Designing a minibinder for a Nocardia nitroreductase

How can one small protein cover exposed hydrophobic side chains while also satisfying the polar groups between them, which give up water when buried? That is the problem posed by this site on a nitroreductase from Nocardia, where helices, strands and loops meet. The structures below, and every gain, loss or tie, are estimated by computation rather than measured.

The target sequence is: MERIFAGLNASLYRVSGGKLGGRLGKAPILLLTTVGRKSGQRRTSPLLYRQEGDRYLIAGSHRGTPTHPDWVLNLRANPDAEVQINSKTIPVTATELSPAERDAAWPGLDAMYPSFADYRSKTDRTIPIFALVPRSDGSAGPR

The starting binder, of 84 residues, is: MFDIDEVVKQFDSFDPDLVRRMAERLLERLREEARKSGDPAFSDVSNDQAVVLVNNSFQYYEEIGSIDKAVDKLVEAYKRAVAR

Computed backbone of the complex, before any changes:
């Protein structure tokens, strides 16, 4: 497979003077790339995120539908992924928040994007939240 | 060329009708540019690359409010990105 468009989002960021590659309204967007658990193929999803210190929080809201988005299932099977934020590609390790951590995280996510609360009300599915933690160069930290 | 249905599936947080309309306009414009130039950059756009292009069209759409104008502006940026 030819990789003609490597760095496409970064190139768009540069030629647009920083206009492209980063936001939906006030809410910031990253591109999450996961490995498909069945196919082994890389899949890229644009997701709203909230930066919390050194980590990025993402929610598997799927607009309140009763099924998880594929990237949730992919991260549960393989927590190593990468994100693209603006022009930067950052390798990350995903950790699914515990119920207590998830509940504590919702107020900040709701403030960023109020529709998240509506999505939770539409479904009995527990909407998971993942913390994406940047990996250091080539290795995990103090593991 | 990318598959519109597959691209729509990748957009978790967006209105799927808007994603579809964006992707349809994008496909139309890429085919037009491919006919004009013969450049594979406009005819060989993968699903993941189309996801990136549609995502960036939404960023223009937030300001402009027109699908066609947002995609047209994105395609002009894409042409500049390809040309260097």
């Amino acid at each position: 497979m030819e990789r003609i468009f490597a760095g496409l989002n970064a190139s768009l960021y540069r030629v647009s003077g920083g206009k492209l590659g980063g936001r939906l309204g006030k809410a910031p967007i990253l591109l999450l790339t996961t490995v498909g658990r069945k196919s082994g193929q890389r899949r890229t999803s644009p997701l709203l995120y909230r930066q919390e210190g050194d980590r990025y929080l993402i929610a598997g809201s799927h607009r309140g539908t009763p099924t998880h988005p594929d990237w949730v299932l992919n991260l549960r099977a393989n927590p190593d992924a990468e994100v693209q934020i603006n022009s930067k590609t950052i390798p990350v390790t995903a950790t699914e928040l515990s119920p207590a951590e998830r509940d504590a995280a919702w107020p900040g996510l709701d403030a960023m994007y109020p529709s998240f609360a509506d999505y939770r009300s539409k479904t009995d599915r527990t909407i998971p939240i993942f913390a994406l933690v940047p990996r250091s160069d080539g290795s995990a930290g103090p593991r | 060329m990318f598959d519109i249905d597959e691209v729509v599936k990748q957009f978790d947080s967006f209105d799927p009708d808007l994603v579809r309309r964006m992707a349809e306009r994008l496909l139309e414009r890429l085919r037009e540019e491919a006919r004009k130039s013969g450049d594979p950059a406009f005819s060989d756009v993968s699903n993941d690359q189309a996801v990136v292009l549609v995502n960036n069209s939404f960023q223009y759409y937030e300001e402009i409010g027109s699908i066609d104008k947002a995609v047209d502006k994105l395609v002009e940026a894409y042409k500049r990105a390809v040309a260097r």

Each mutant carries replacements in the binder and is compared with the parent, the best design so far.

Binder Asn56, in helix 3, hydrogen-bonds to target Asn9 and the Gly21 backbone and touches Leu12 and Leu20. What does N56Y do? It ranks about the same, so the parent stays. Tyrosine keeps Asn9 and both leucines, and bonds to target Gln84 instead of Gly21. Binder Gln49 and Val52 lose contact with target Leu8, so gains and losses may cancel.

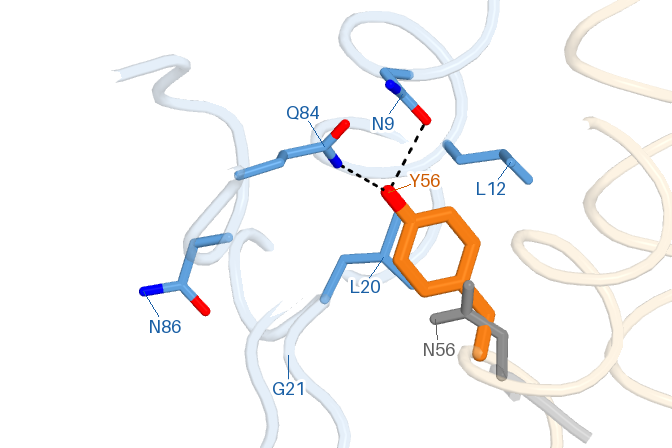
N56Y, with the old side chain gray, the new one orange, and target residues including Asn9, Leu12, Leu20 and Gln84 blue. Dashes in these pictures mark polar contacts in a single prediction; the description keeps to bonds found in a majority of the models.

Binder Phe11, in a loop, rests on target Pro46 while its backbone bonds to Arg63. How does F11V fare? It ranks worse and is dropped. No reliable bound arrangement emerges, but valine may be too short to replace an aromatic ring against proline.

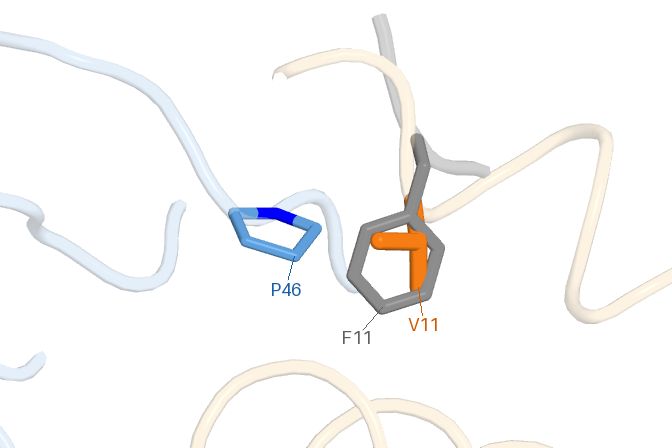
F11V laid onto the parent's pose, beside target Pro46.

Binder Gln59, in helix 3, lies against target Leu20, Gly21 and Arg23 and bonds to the Gly21 and Gly22 backbones. What follows from Q59S? The predicted effect is neutral, and the parent stands. Serine only grazes target Lys19, Leu20 and Arg23, suggesting that glutamine's bonds bring little net benefit here.

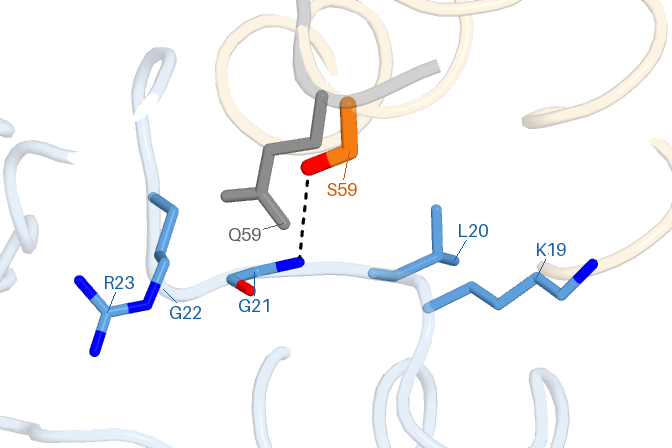
Q59S beside the target stretch from Lys19 to Arg23.

Binder Leu74, in helix 4, touches target Leu12. What happens with L74W? The ranking hardly moves, and leucine stays. Tryptophan also reaches target Ser16 and Leu20, but packing elsewhere against Leu8 and Asn9 is lost, perhaps offsetting the added coverage.

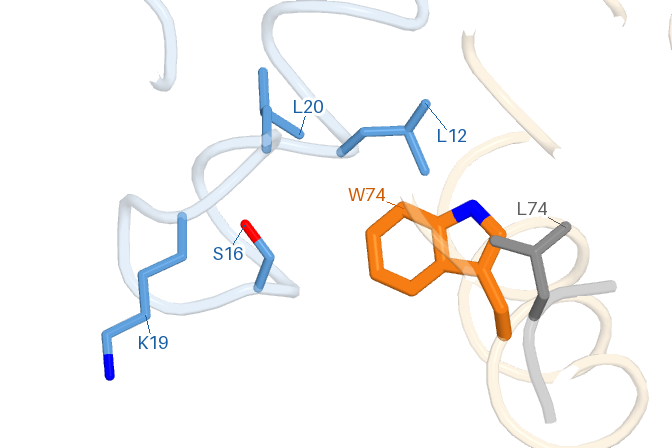
L74W with target Leu12, Ser16, Lys19 and Leu20.

Binder Val51, in helix 3, sits on target Pro46, while binder Arg80, in helix 4, touches target Val15 and bonds to its backbone. What does V51N/R80I do? It is expected to hurt and is discarded. The mutant cannot be placed with confidence. Either a polar group against proline or the loss of arginine's bond could be responsible.

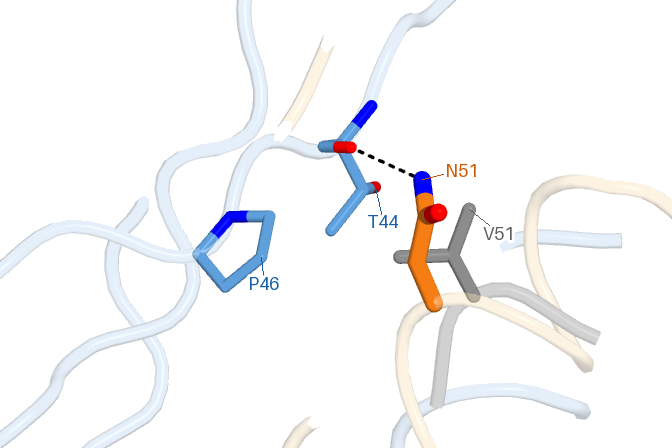
V51N with target Thr44 and Pro46.

What about V51Q/R84D, which changes the same valine along with the binder's terminal Arg84, a positive charge near target Arg14? This pair ranks worse and is set aside, again without a dependable pose. Relieving charge repulsion ought to be favorable, so suspicion falls on the polar residue at 51, though neither pair isolates it.

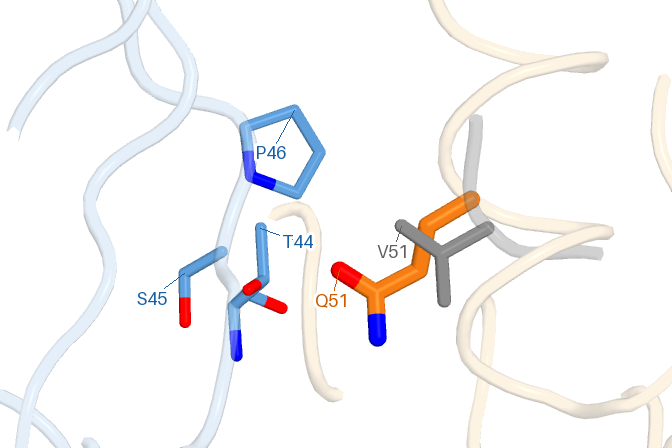
V51Q with target Thr44, Ser45 and Pro46.

Binder Leu53, in helix 3, leans on target Leu8. How does L53A compare? It is predicted to stabilize the complex and becomes the parent. Alanine just brushes target Leu12, binder Val52 and Asn56 lose contacts with target Asn9, and binder Ser13 gains a bond to target Ser61. That bond also appears in neutral mutants, so the contacts explain little. Less bulk may let the helix settle differently.

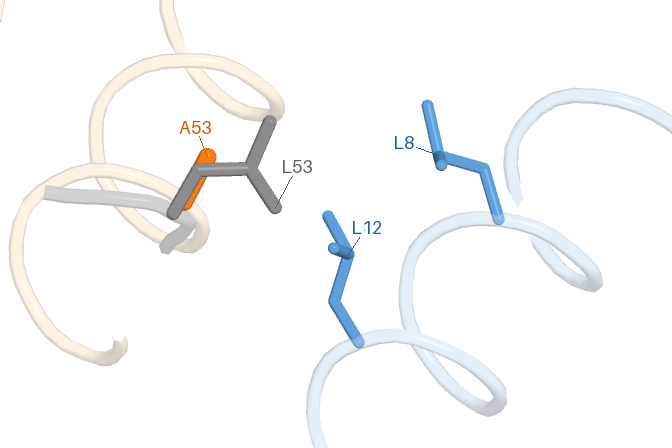
L53A with target Leu8 and Leu12.

In this parent, helix 3 residue Asp48 touches and hydrogen-bonds to target Thr44, while binder Asn56 touches target Leu20 and bonds to the Leu12 backbone. What does D48N/N56Y bring? It ranks better, and both replacements are carried forward. Asn48 bonds to the backbones of target Arg42 and Thr44, and Tyr56 bonds to target Asn9 while covering Leu12 and Leu20. An amide can donate to backbone carbonyls as aspartate cannot, and a ring suits leucines. Either could matter, although N56Y alone is neutral in the starting design.

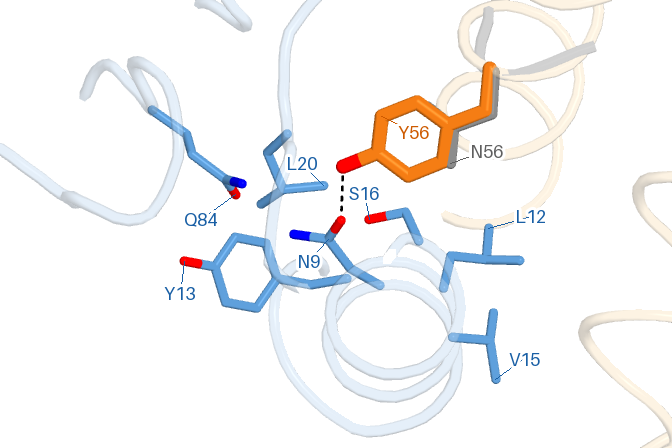
N56Y among target residues including Asn9, Leu12 and Leu20.

Binder Gln59 now has no lasting contact with the target. What does Q59S do in this setting? It is expected to help and joins the parent. Serine touches target Leu20 and bonds to the Gly21 backbone, while binder Val45 and Gln49 meet target Leu8. A short polar side chain probably fits the way the helix now sits, which would explain why the same replacement is neutral in the starting design.

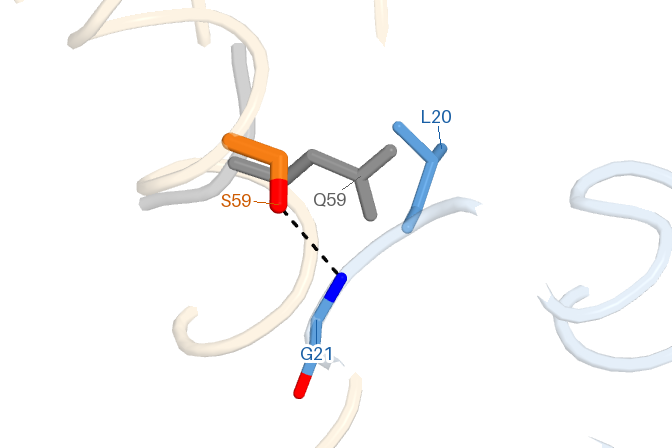
Q59S with target Leu20 and Gly21.

Binder Phe58, in helix 3, makes no consistent target contact. What is the effect of F58A? It is predicted to destabilize the complex, so phenylalanine stays. Alanine makes none either, yet binder Asp12, Phe14 and Val45 lose contacts with target Arg63, Pro46 and Leu8, respectively. The ring may support the binder's own shape.

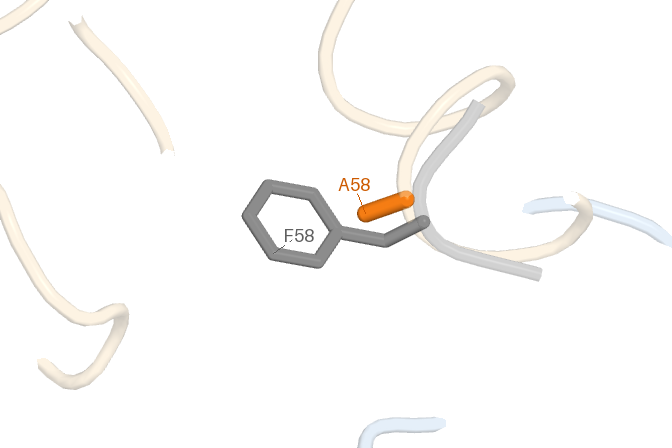
F58A, with no target residue near enough to draw.

Binder Leu27, in helix 2, also lacks a regular target partner. How does L27M rank? It comes out level and is not kept. Methionine likewise stays off the target, and although binder Asp12 loses its backbone bond to target Arg63, a similar hydrophobic side chain probably preserves the fold.

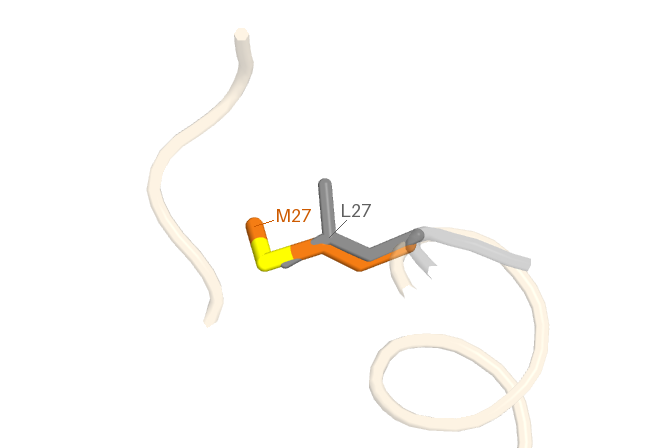
L27M, with no target residue in drawing range.

Binder Lys9, in helix 1, forms a salt bridge with target Asp70, and binder Ser13, in a loop, touches target Leu48 and bonds to Ser61. What comes of K9R/S13I? No clear change is predicted, and the parent remains. Arg9 lies near the like charge of target Arg43, while Ile13 nestles against target Ile29, Pro46, Leu47 and Leu48. Added packing may balance the lost polar interactions.

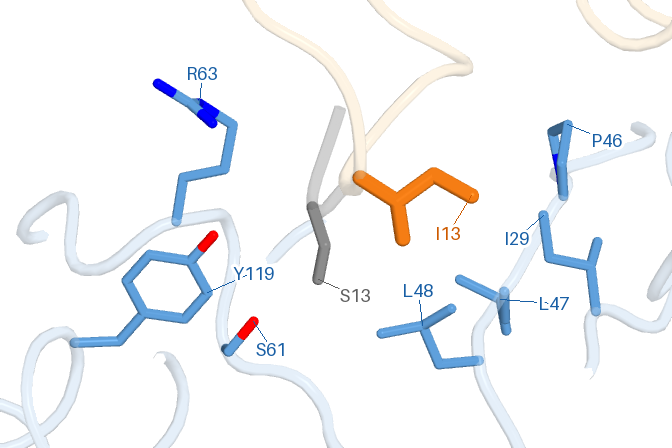
S13I with target Ile29, Pro46, Leu47, Leu48 and Ser61.

What does K9R do alone, replacing only the partner of target Asp70? It ranks alongside the parent and is not adopted. Arginine finds no stable target contact, which suggests that the salt bridge is worth little, as is common near solvent.

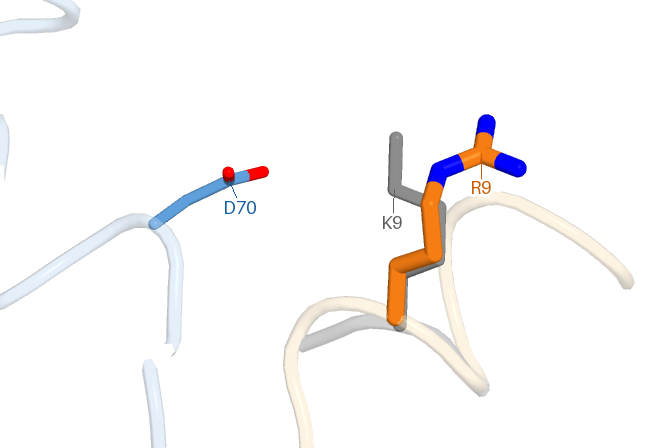
K9R with target Asp70.

Binder Pro40, in a loop, has no persistent target contact, and Ala53 only skims target Leu12. How does P40V/A53V fare? It is expected to hurt and is dropped. Neither valine adds contacts. Some form elsewhere, but binder Val45 and Gln49 leave target Leu8, and binder Gln10 loses its bond to target Arg43. Valine suits helices less than alanine does, and removing proline may loosen the loop, but the two effects cannot be separated.

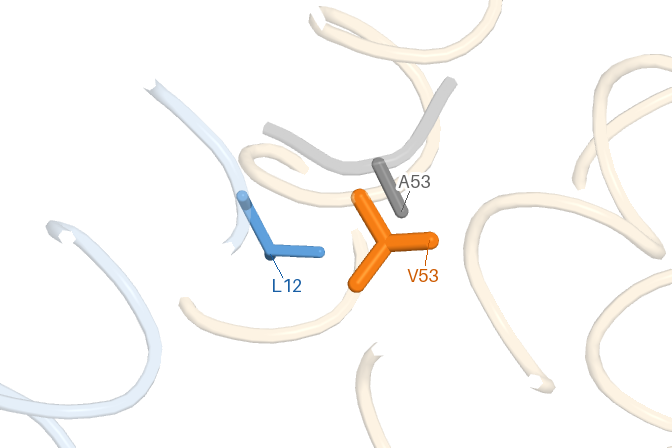
A53V with target Leu12.

What does S13I do alone, replacing the serine that meets target Leu48 and Ser61? The ranking is essentially unchanged, so serine stays. Isoleucine again covers target Ile29 and Pro46 through Leu48, but binder Phe14 loses Ile29 and Pro46. The neighbors seem to compete for one patch.

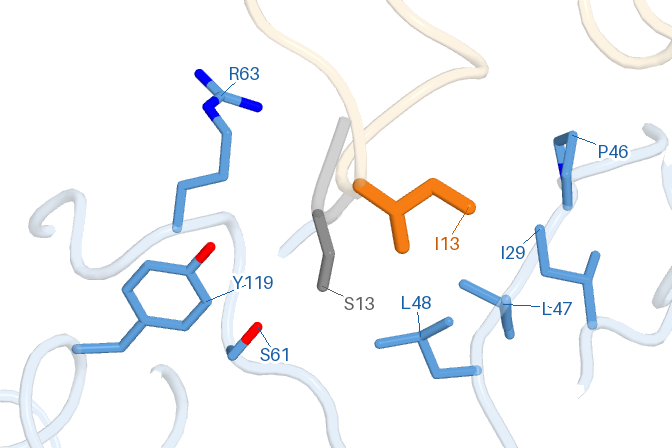
S13I near target Ile29, Pro46, Leu47 and Leu48.

And what of S13F, which puts a ring in place of that serine? It ties with the parent and is not kept. Phenylalanine covers the same patch and reaches target Leu24, but bonds to Ser61, Ser45 and the His62 backbone disappear. Once more, packing appears to be traded for hydrogen bonds.

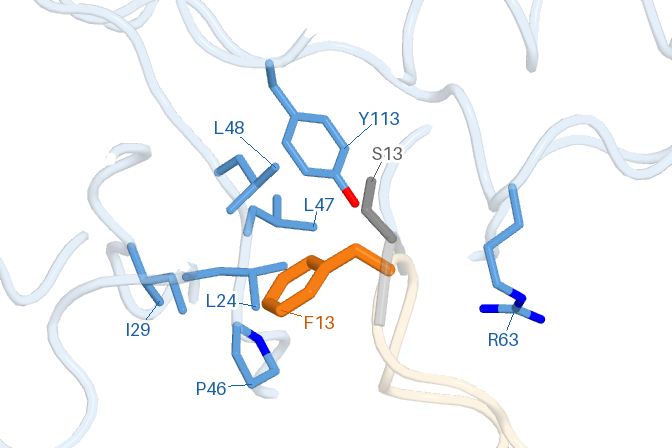
S13F with target Leu24, Ile29, Pro46, Leu47 and Leu48.

The best design overall is D48N/L53A/N56Y/Q59S, which ranks far better than the start and has a confidently predicted interface.

Its sequence is: MFDIDEVVKQFDSFDPDLVRRMAERLLERLREEARKSGDPAFSDVSNNQAVVAVNYSFSYYEEIGSIDKAVDKLVEAYKRAVAR

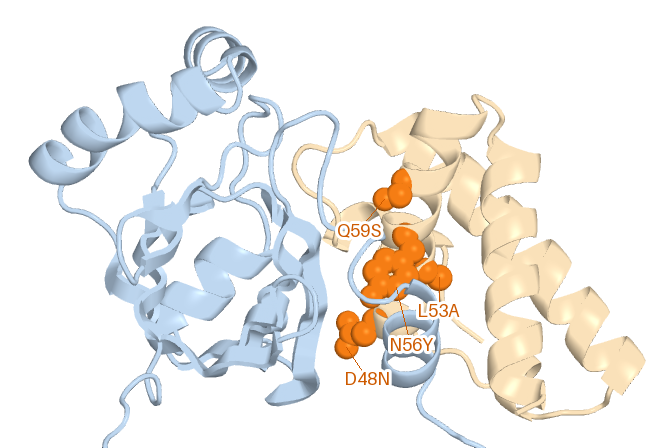
The final complex, with the target pale blue, the binder pale orange and the side chains that differ from the start as orange spheres.

For this target, the predictions favor hydrophobic cover bordered by hydrogen bonds to exposed backbone. Binder Phe11, Phe14 and Val51 surround target Pro46, while binder Tyr56, Tyr60, Leu74 and Tyr78 cover the patch of target Leu8, Leu12 and Leu20. Binder Gln10 and Asp12 supply bonds around target Thr44 and His62. Along helix 3, the preferred combination is a small residue at 53, an amide at 48 together with an aromatic ring at 56 and, once those are present, a short polar side chain at 59 facing target Gly21.

The predictions argue against shrinking binder Phe11 or Phe58, even though the latter lies off the interface. Less certainly, since the evidence comes from paired replacements, they disfavor a polar residue at 51 and valines at 40 and 53. Extra bulk at 13 or 74 adds local contacts but displaces others, with no expected gain in binding.